The target was an Arm DNA-binding domain-containing protein from Mucilaginibacter, possibly just one domain of it.

Target sequence: MKTSQSFGVHFSIKKGREKEDGKTKVYASVTVNKEKVIIALPHFVNAESWDKGRGCVKVRLPEAKESNTYLEQVRFTITTY

Starting nanobody, numbered sequentially along the chain: QVQLQESGGGLVQAGGSLRLSCAVSGSIFGIINEDWYRQAPGKQRELVASLLRSGATNYADSVKGRFTITRDNAKNTVYLQMNSLKPEDTAVYYCHADSQSRRSFYDIEDYWGQGTQVTVSS

Here is the predicted structure of the unmutated complex.
Amino acid sequence: MKTSQSFGVHFSIKKGREKEDGKTKVYASVTVNKEKVIIALPHFVNAESWDKGRGCVKVRLPEAKESNTYLEQVRFTITTY
Amino acid sequence: QVQLQESGGGLVQAGGSLRLSCAVSGSIFGIINEDWYRQAPGKQRELVASLLRSGATNYADSVKGRFTITRDNAKNTVYLQMNSLKPEDTAVYYCHADSQSRRSFYDIEDYWGQGTQVTVSS
Repeated sequence: MKTSQSFGVHFSIKKGREKEDGKTKVYASVTVNKEKVIIALPHFVNAESWDKGRGCVKVRLPEAKESNTYLEQVRFTITTY
Repeated sequence: QVQLQESGGGLVQAGGSLRLSCAVSGSIFGIINEDWYRQAPGKQRELVASLLRSGATNYADSVKGRFTITRDNAKNTVYLQMNSLKPEDTAVYYCHADSQSRRSFYDIEDYWGQGTQVTVSS
């Protein structure tokens, strides 16, 4: 896009929403210009492993590589379509 | 405002089946997903089944293969089919919806039903 339009994707979780194993769903917040849509992803993460500031699984944890790779694939898919 | 009304709970023998229903009404346009939670005495409420707008589902390991969440869009009703019930499934079951707030850009609002008791006897 060569216009001045804005575009963003942010990932988040909500505490208190966990399954018995501590995992919870991830939400994607997609902003295009002045409009925002929140969708729930078919991806569950350990709530205690989440880095709120970065919007991903804490990078030092062993589960981070797989989960954060998935999240970046989602970001890429949303931003190219 | 989203309103949720559960039905279908009751007493059932182990190995039996129940179907819970959740009628969804009000401002349904902003709904992100619907879920079922349960809370057994002395335990924290836990997510049992989640149904996304895409049709994707996720289940707690303890209910996989036995419980199925579905939606009938014509009736705005979400179901939880519970088969092969065990005494451990005894709990109050809550219908839940996530909705995008129109007043707060980043907020996800929770809507809960009143709960319906499911009791599985051995």

All structures and outcomes here were computed rather than measured, with each effect resting on the score that a structure prediction model gave the interface.

The first design put Leu52Ile into the nanobody's CDR2, and the modelled interaction got stronger. Leucine had rested against the target's Lys25, Ala40, Leu41 and Pro42. Isoleucine stayed with the latter three and let go of Lys25, while elsewhere the binder's Asp110 lost its salt bridge to target Lys14. Those losses hardly explain a gain, although a side chain that branches closer to the backbone may have fitted this nonpolar patch more neatly. This design became the incumbent, the one to build on and compare against.

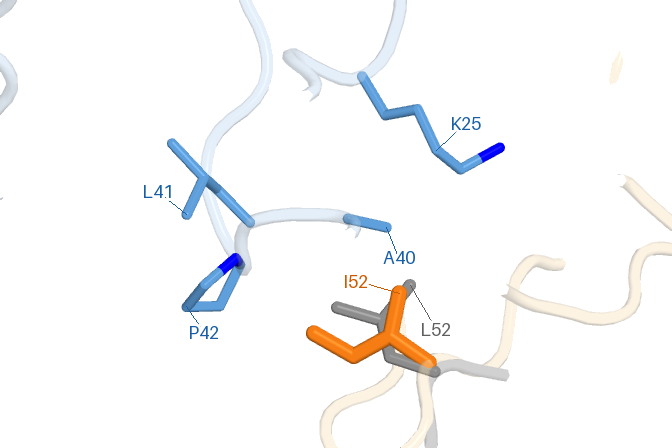
Leu52Ile beside target Lys25, Ala40, Leu41 and Pro42, with the old side chain gray, the new one orange and the target's residues blue. These views use one predicted model apiece and draw its polar contacts as dashes; only those that persist from model to model count as bonds in the text.

Ile32Val, in CDR1, was inferior to the incumbent by the score. Isoleucine had lain along the target strand carrying Ile38, Ile39 and Ala40. Valine kept those neighbors and added Tyr27, so the list of contacts did not account for the drop. With one carbon fewer, it perhaps filled the space less well. Isoleucine stayed.

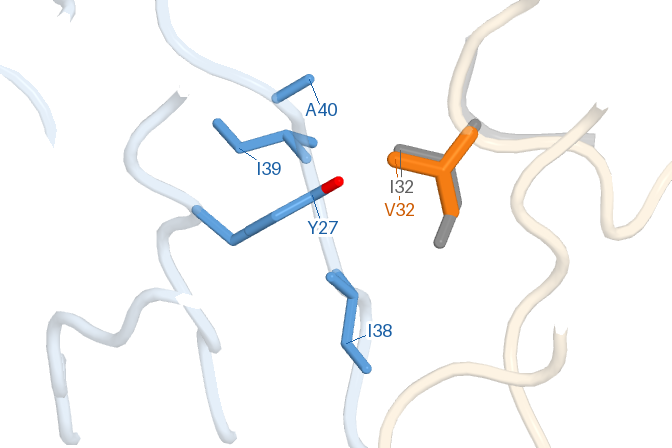
Ile32Val with target Tyr27, Ile38, Ile39 and Ala40.

Next came a pair in CDR3, His96Tyr+Asp98Arg, which was computed to be highly unfavorable. His96 had only grazed the target's Arg17, but Asp98 had formed a salt bridge with that arginine, and had both leaned against Tyr27 and hydrogen-bonded to it. The model could no longer place the binder reliably. Putting a positive charge next to Arg17 was a plausible cause, though the bulkier tyrosine could also have contributed.

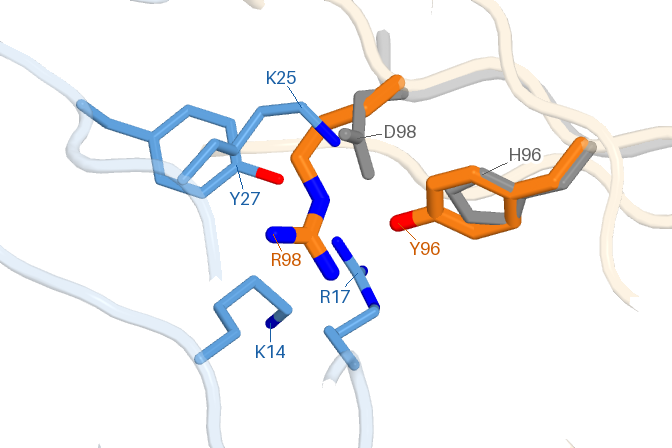
His96Tyr+Asp98Arg laid onto the earlier pose, with target Lys14, Arg17, Lys25 and Tyr27.

With Asp110Asn, farther along CDR3, the modelled interaction got much weaker. The aspartate had also been paired with target Arg17, and without it no dependable arrangement of the complex emerged. Asparagine has nearly the same size and shape but no charge, which suggested that the charge was what mattered.

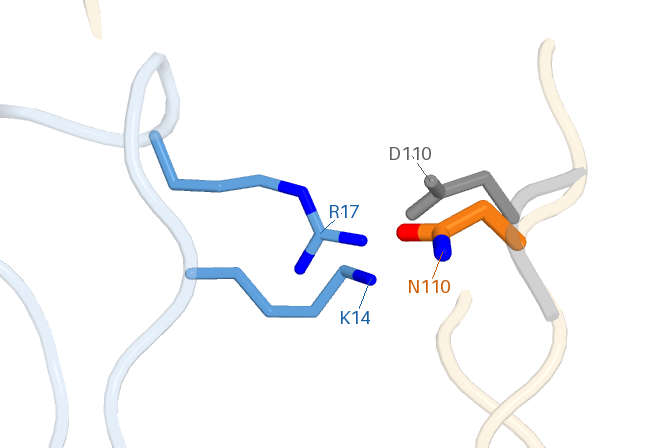
Asp110Asn superimposed on the earlier pose, near target Lys14 and Arg17.

Asn33Tyr, a CDR1 replacement, was expected to give a far weaker binder. Asparagine had nestled against the target's Lys25, and with tyrosine the binder's position became uncertain. A large aromatic ring may have been hard to accommodate where a compact polar group had been.

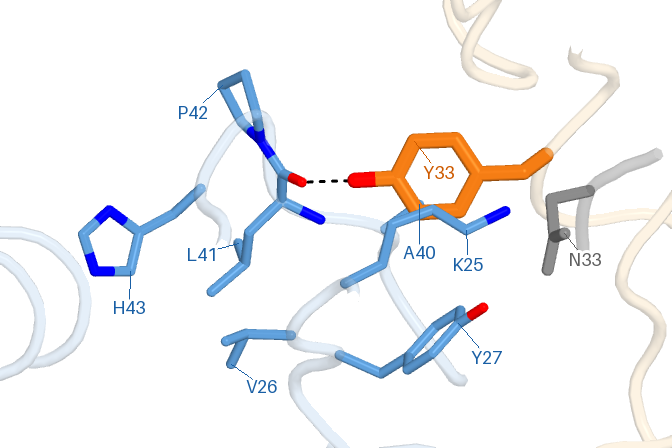
Asn33Tyr with target Lys25, Val26, Tyr27, Ala40, Leu41, Pro42 and His43.

The following design combined Asn58Ser+Tyr106Met, in CDR2 and CDR3 respectively, and was markedly inferior by the score. Asn58 had hydrogen-bonded to target Lys19 and sat against Phe44. The shorter serine lost the bond and only brushed the ring. At binder position 106, tyrosine and methionine alike made marginal contact with target Lys36. The visible damage was therefore at 58, but the two effects could not be separated.

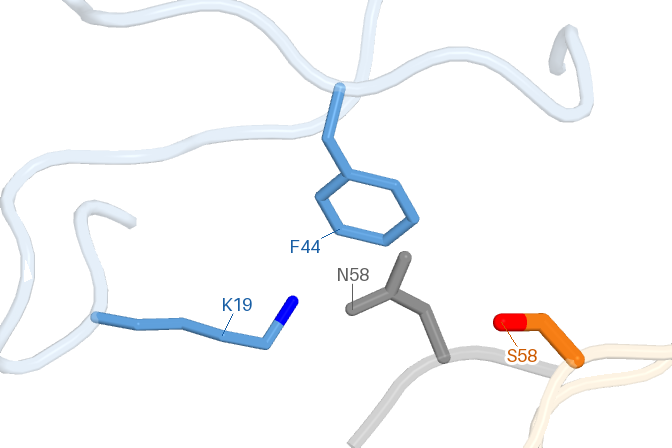
Asn58Ser with target Lys19 and Phe44.

Asn58Ile+Asp110Glu also made the modelled interaction far weaker. Isoleucine preserved the contact with the target's Phe44, but its hydrocarbon side chain could not hydrogen-bond to Lys19. Glutamate maintained the salt bridge to target Arg17, while the binder's Asp98 stopped leaning against Tyr27. Both designs that altered position 58 had now lost the Lys19 bond, which made it a suspect. Still, the extra length of glutamate could have been costly too.

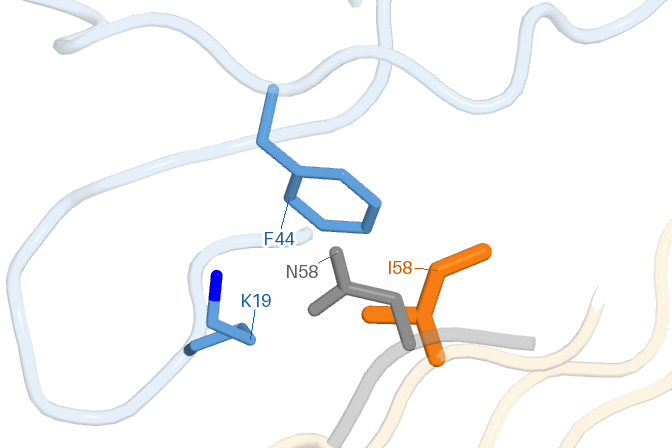
Asn58Ile with target Lys19 and Phe44.

Then Ser104Pro+Ile108Met, both in CDR3, was computed to be favorable. Neither serine nor proline at 104 had any lasting contact with the target, and methionine at 108 lay against the same target residues as isoleucine had: Lys14, Tyr27 and Ile38. So the contacts left the gain unexplained. Proline might have stiffened the loop, or the longer, more flexible methionine might have settled better onto that surface. Both replacements joined Leu52Ile in the new incumbent.

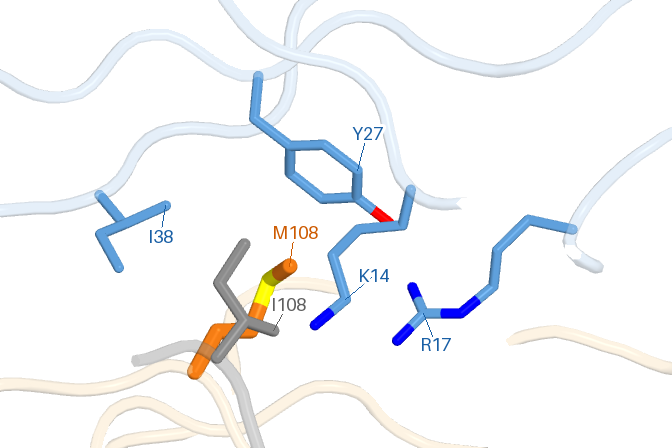
Ile108Met with target Lys14, Arg17, Tyr27 and Ile38.

Back in CDR2, the design with Ser50Lys was expected to be a much weaker binder. The serine hydroxyl had hydrogen-bonded to the target's Lys25, and with lysine in its place the model found no convincing way to dock the nanobody. The replacement brought a long, positive side chain toward another positive one, so crowding and repulsion were both plausible.

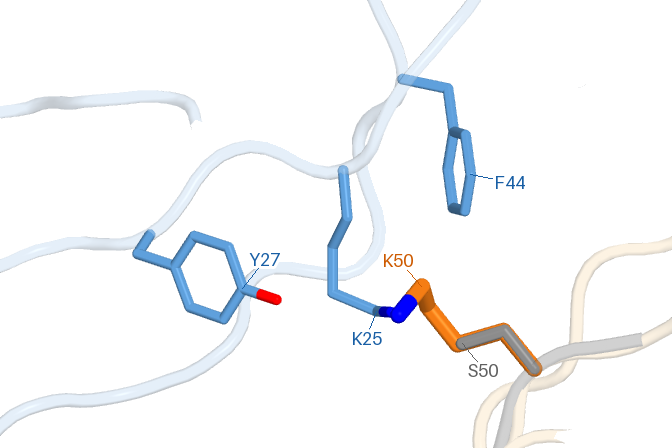
Ser50Lys laid onto the earlier pose, with target Lys25, Tyr27 and Phe44.

Ser50Phe, at the same position, was far inferior by the score. It too removed the hydroxyl that had engaged target Lys25, and it too left the docking unresolved. Since phenylalanine is neutral, repulsion could not be the common explanation. More likely, this spot needed a small side chain, a hydrogen-bonding partner for the lysine, or both.

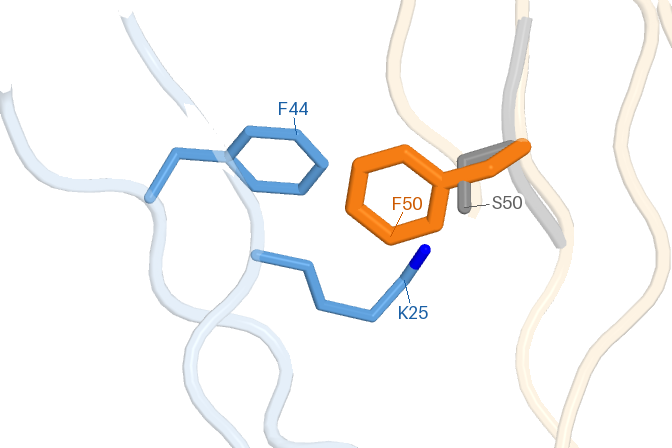
Ser50Phe superimposed on the earlier pose, with target Lys25 and Phe44.

Reversing a CDR3 charge with Asp110Arg was computed to be very unfavorable. The salt bridge to target Arg17 disappeared and the nanobody adopted a different pose, in which the new arginine lay near another positive residue, the target's Lys65. Presumably the original arrangement could not tolerate an arginine in place of Arg17's acidic partner.

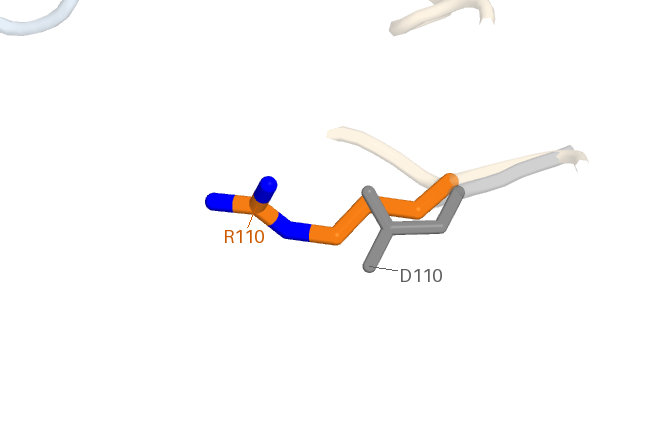
Asp110Arg with the old binder laid onto the new pose, and no target residue close enough to be drawn.

When the replacement was Asp110Leu, the modelled interaction again weakened sharply. Leucine offered target Arg17 neither a charge nor a hydrogen bond, and the binder had no well-defined placement. Neutral polar, positive and hydrophobic side chains had now each been tried alone here, and together they pointed to a need for an acid.

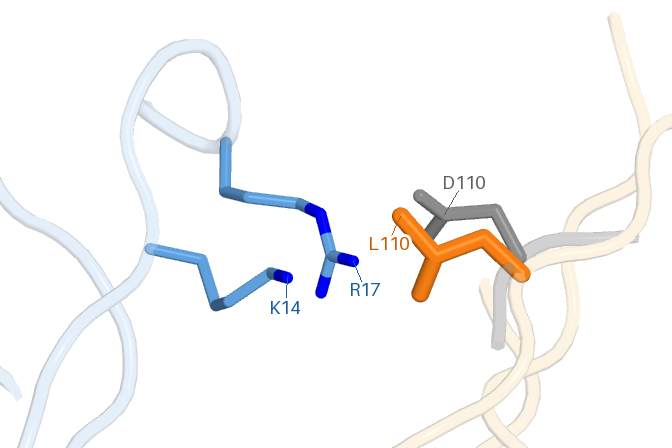
Asp110Leu laid onto the earlier pose, near target Lys14 and Arg17.

Tyr59Trp+Tyr106Asn, spanning CDR2 and CDR3, yielded what was expected to be a far weaker binder. Tyr59 had just skimmed target Lys19, whereas the tryptophan residue made a backbone hydrogen bond to it, and the binder's neighboring Ala60 came up against target Glu20. Meanwhile, Tyr106 had been lying against the target's Glu35 and Lys36 in this incumbent, and the smaller asparagine kept only a faint touch on Lys36. Losing the ring may have outweighed the new contacts, though the tryptophan could itself have been harmful.

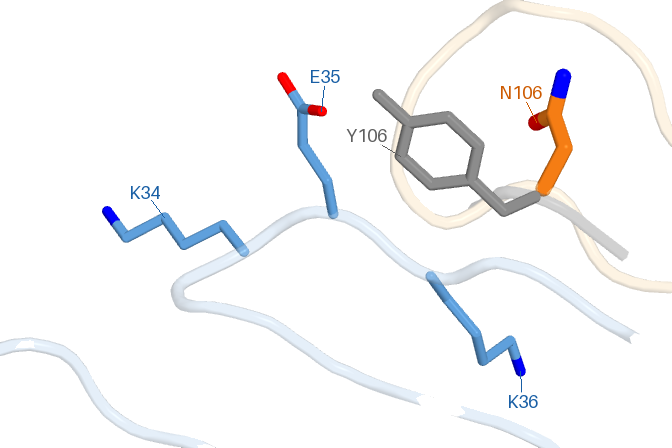
Tyr106Asn with target Lys34, Glu35 and Lys36.

Gly30Arg, in CDR1, was superior by the score. Glycine had made no consistent contact, while arginine reached across to hydrogen-bond with the backbone of target Ile38. Elsewhere, the binder's His96 settled against target Arg17 and its Asp107 formed a salt bridge with Lys14, although Asp98 no longer leaned against the target's Tyr27. A long hydrogen-bond donor suits exposed backbone on a strand, and that link, along with the CDR3 adjustments, probably accounted for the gain. Arg30 was carried forward in the new incumbent.

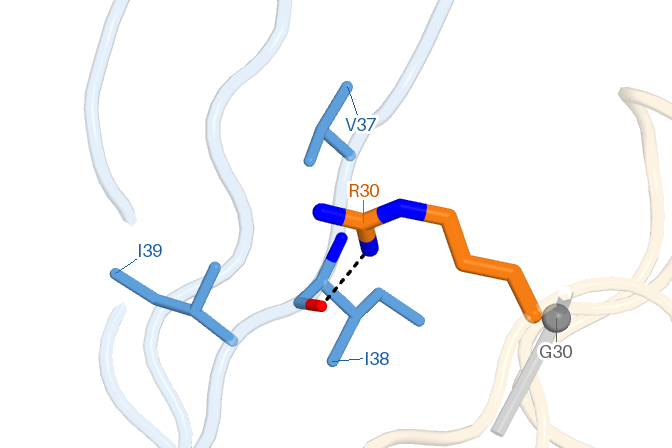
Gly30Arg with target Val37, Ile38 and Ile39.

Another CDR1 replacement, Asp35His, was computed to be strongly unfavorable. Aspartate had held the target's Lys25 in a salt bridge. Histidine, bulkier and mostly neutral, could not supply that negative charge, which may be why the model could not settle on a bound position.

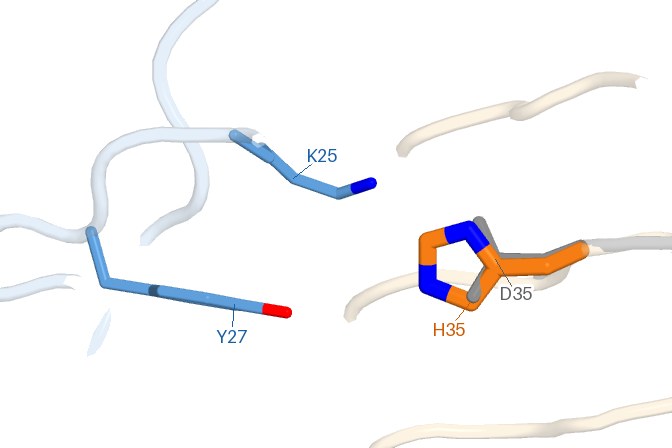
Asp35His superimposed on the earlier pose, with target Lys25 and Tyr27.

Under Asn33Val the modelled interaction became far weaker. The asparagine that had rested against target Lys25 was gone, and the predicted docking was again unreliable. Valine is small, so the bulk of the earlier tyrosine could not be the whole story. The site seemed to prefer asparagine's particular combination of shape and polarity.

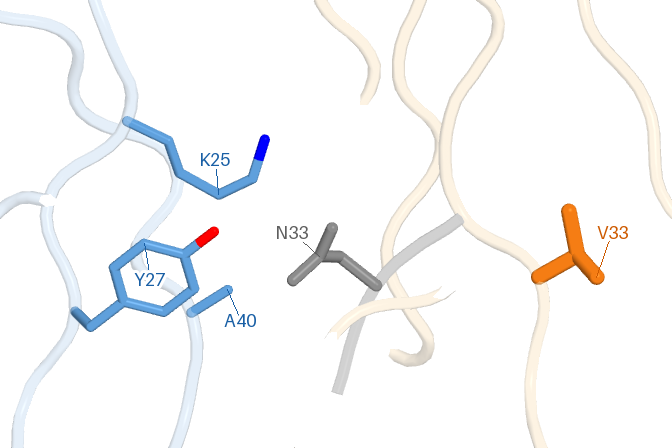
Asn33Val laid onto the earlier pose, with target Lys25, Tyr27 and Ala40.

Phe105Pro, in CDR3, left the score essentially unchanged. Phenylalanine had no persistent contact in the incumbent, and proline only brushed target Lys36. The binder's Gln100 gained contact with target Ile38, and its Tyr106 with Glu35 and Lys36, but Asp107 lost the salt bridge to Lys14. These shifts may have cancelled out, and the incumbent was retained.

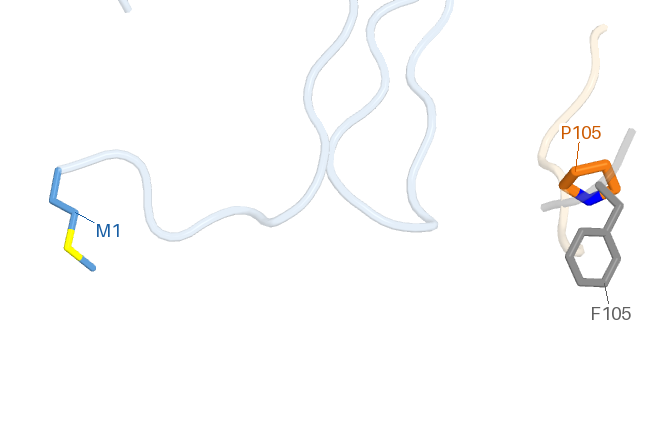
Phe105Pro with target Met1.

Asn33Tyr+Ser50Ala, across CDR1 and CDR2, was far inferior to the incumbent by the score. Both original residues had engaged the target's Lys25, asparagine by close contact and serine by a hydrogen bond, and the variant could not be positioned with any certainty. Because Asn33Tyr alone had had this effect on an earlier incumbent, we learned little about alanine at 50, except that it offered no rescue.

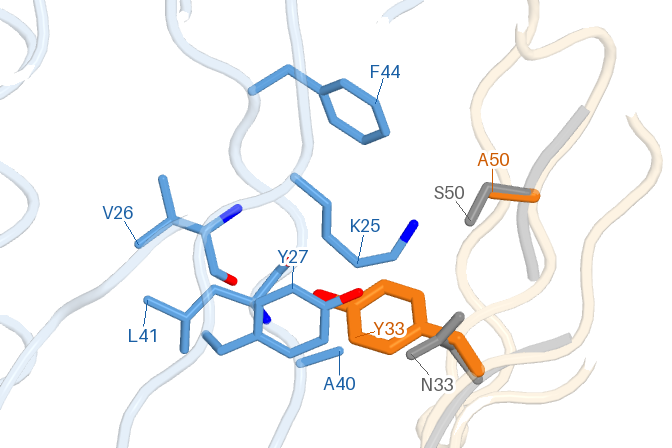
Asn33Tyr+Ser50Ala superimposed on the earlier pose, with target Lys25, Val26, Tyr27, Ala40, Leu41 and Phe44.

The best design overall therefore carried Gly30Arg+Leu52Ile+Ser104Pro+Ile108Met. It was expected to be a far stronger binder than the starting nanobody, and its interface was predicted with confidence.

Final sequence: QVQLQESGGGLVQAGGSLRLSCAVSGSIFRIINEDWYRQAPGKQRELVASLIRSGATNYADSVKGRFTITRDNAKNTVYLQMNSLKPEDTAVYYCHADSQSRRPFYDMEDYWGQGTQVTVSS

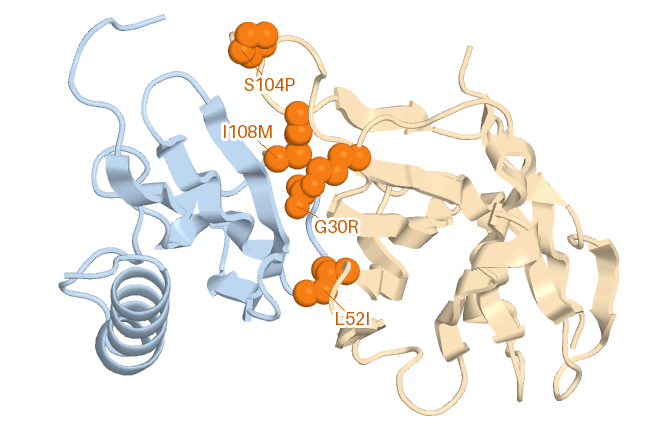
The whole final complex, with the target pale blue, the binder pale orange and the side chains that differ from the start as orange spheres.

So what did this target want? Above all, the predictions favored suitable partners for its basic residues. Target Lys25 was met by the binder's acidic Asp35, with the compact, polar Asn33 and Ser50 alongside. Target Arg17 was met by Asp110 and Asp98, the latter also hydrogen-bonding to Tyr27. The case for keeping Asp98 came only from a paired replacement, as did the cases for Asn58, which bonded to target Lys19, and for the ring of Tyr106.

On the nonpolar surfaces, the predictions favored isoleucine at binder position 32, along target Ile38 to Ala40, and at 52, against Ala40 to Pro42. Methionine at 108, over target Tyr27 and Ile38, was favored in company with proline at 104. Arginine at 30 added a hydrogen bond to the target's backbone, where the binder's Gln100 also bonded, while position 105 tolerated proline.

The predictions argued against removing or reversing the acids facing target Arg17 and Lys25, putting large side chains at binder position 50, trading Asn33 for an aromatic or branched hydrophobic residue, and shortening Ile32. Positive charge was favored where it could reach the target's backbone, and disfavored where it faced the target's own lysines and arginines.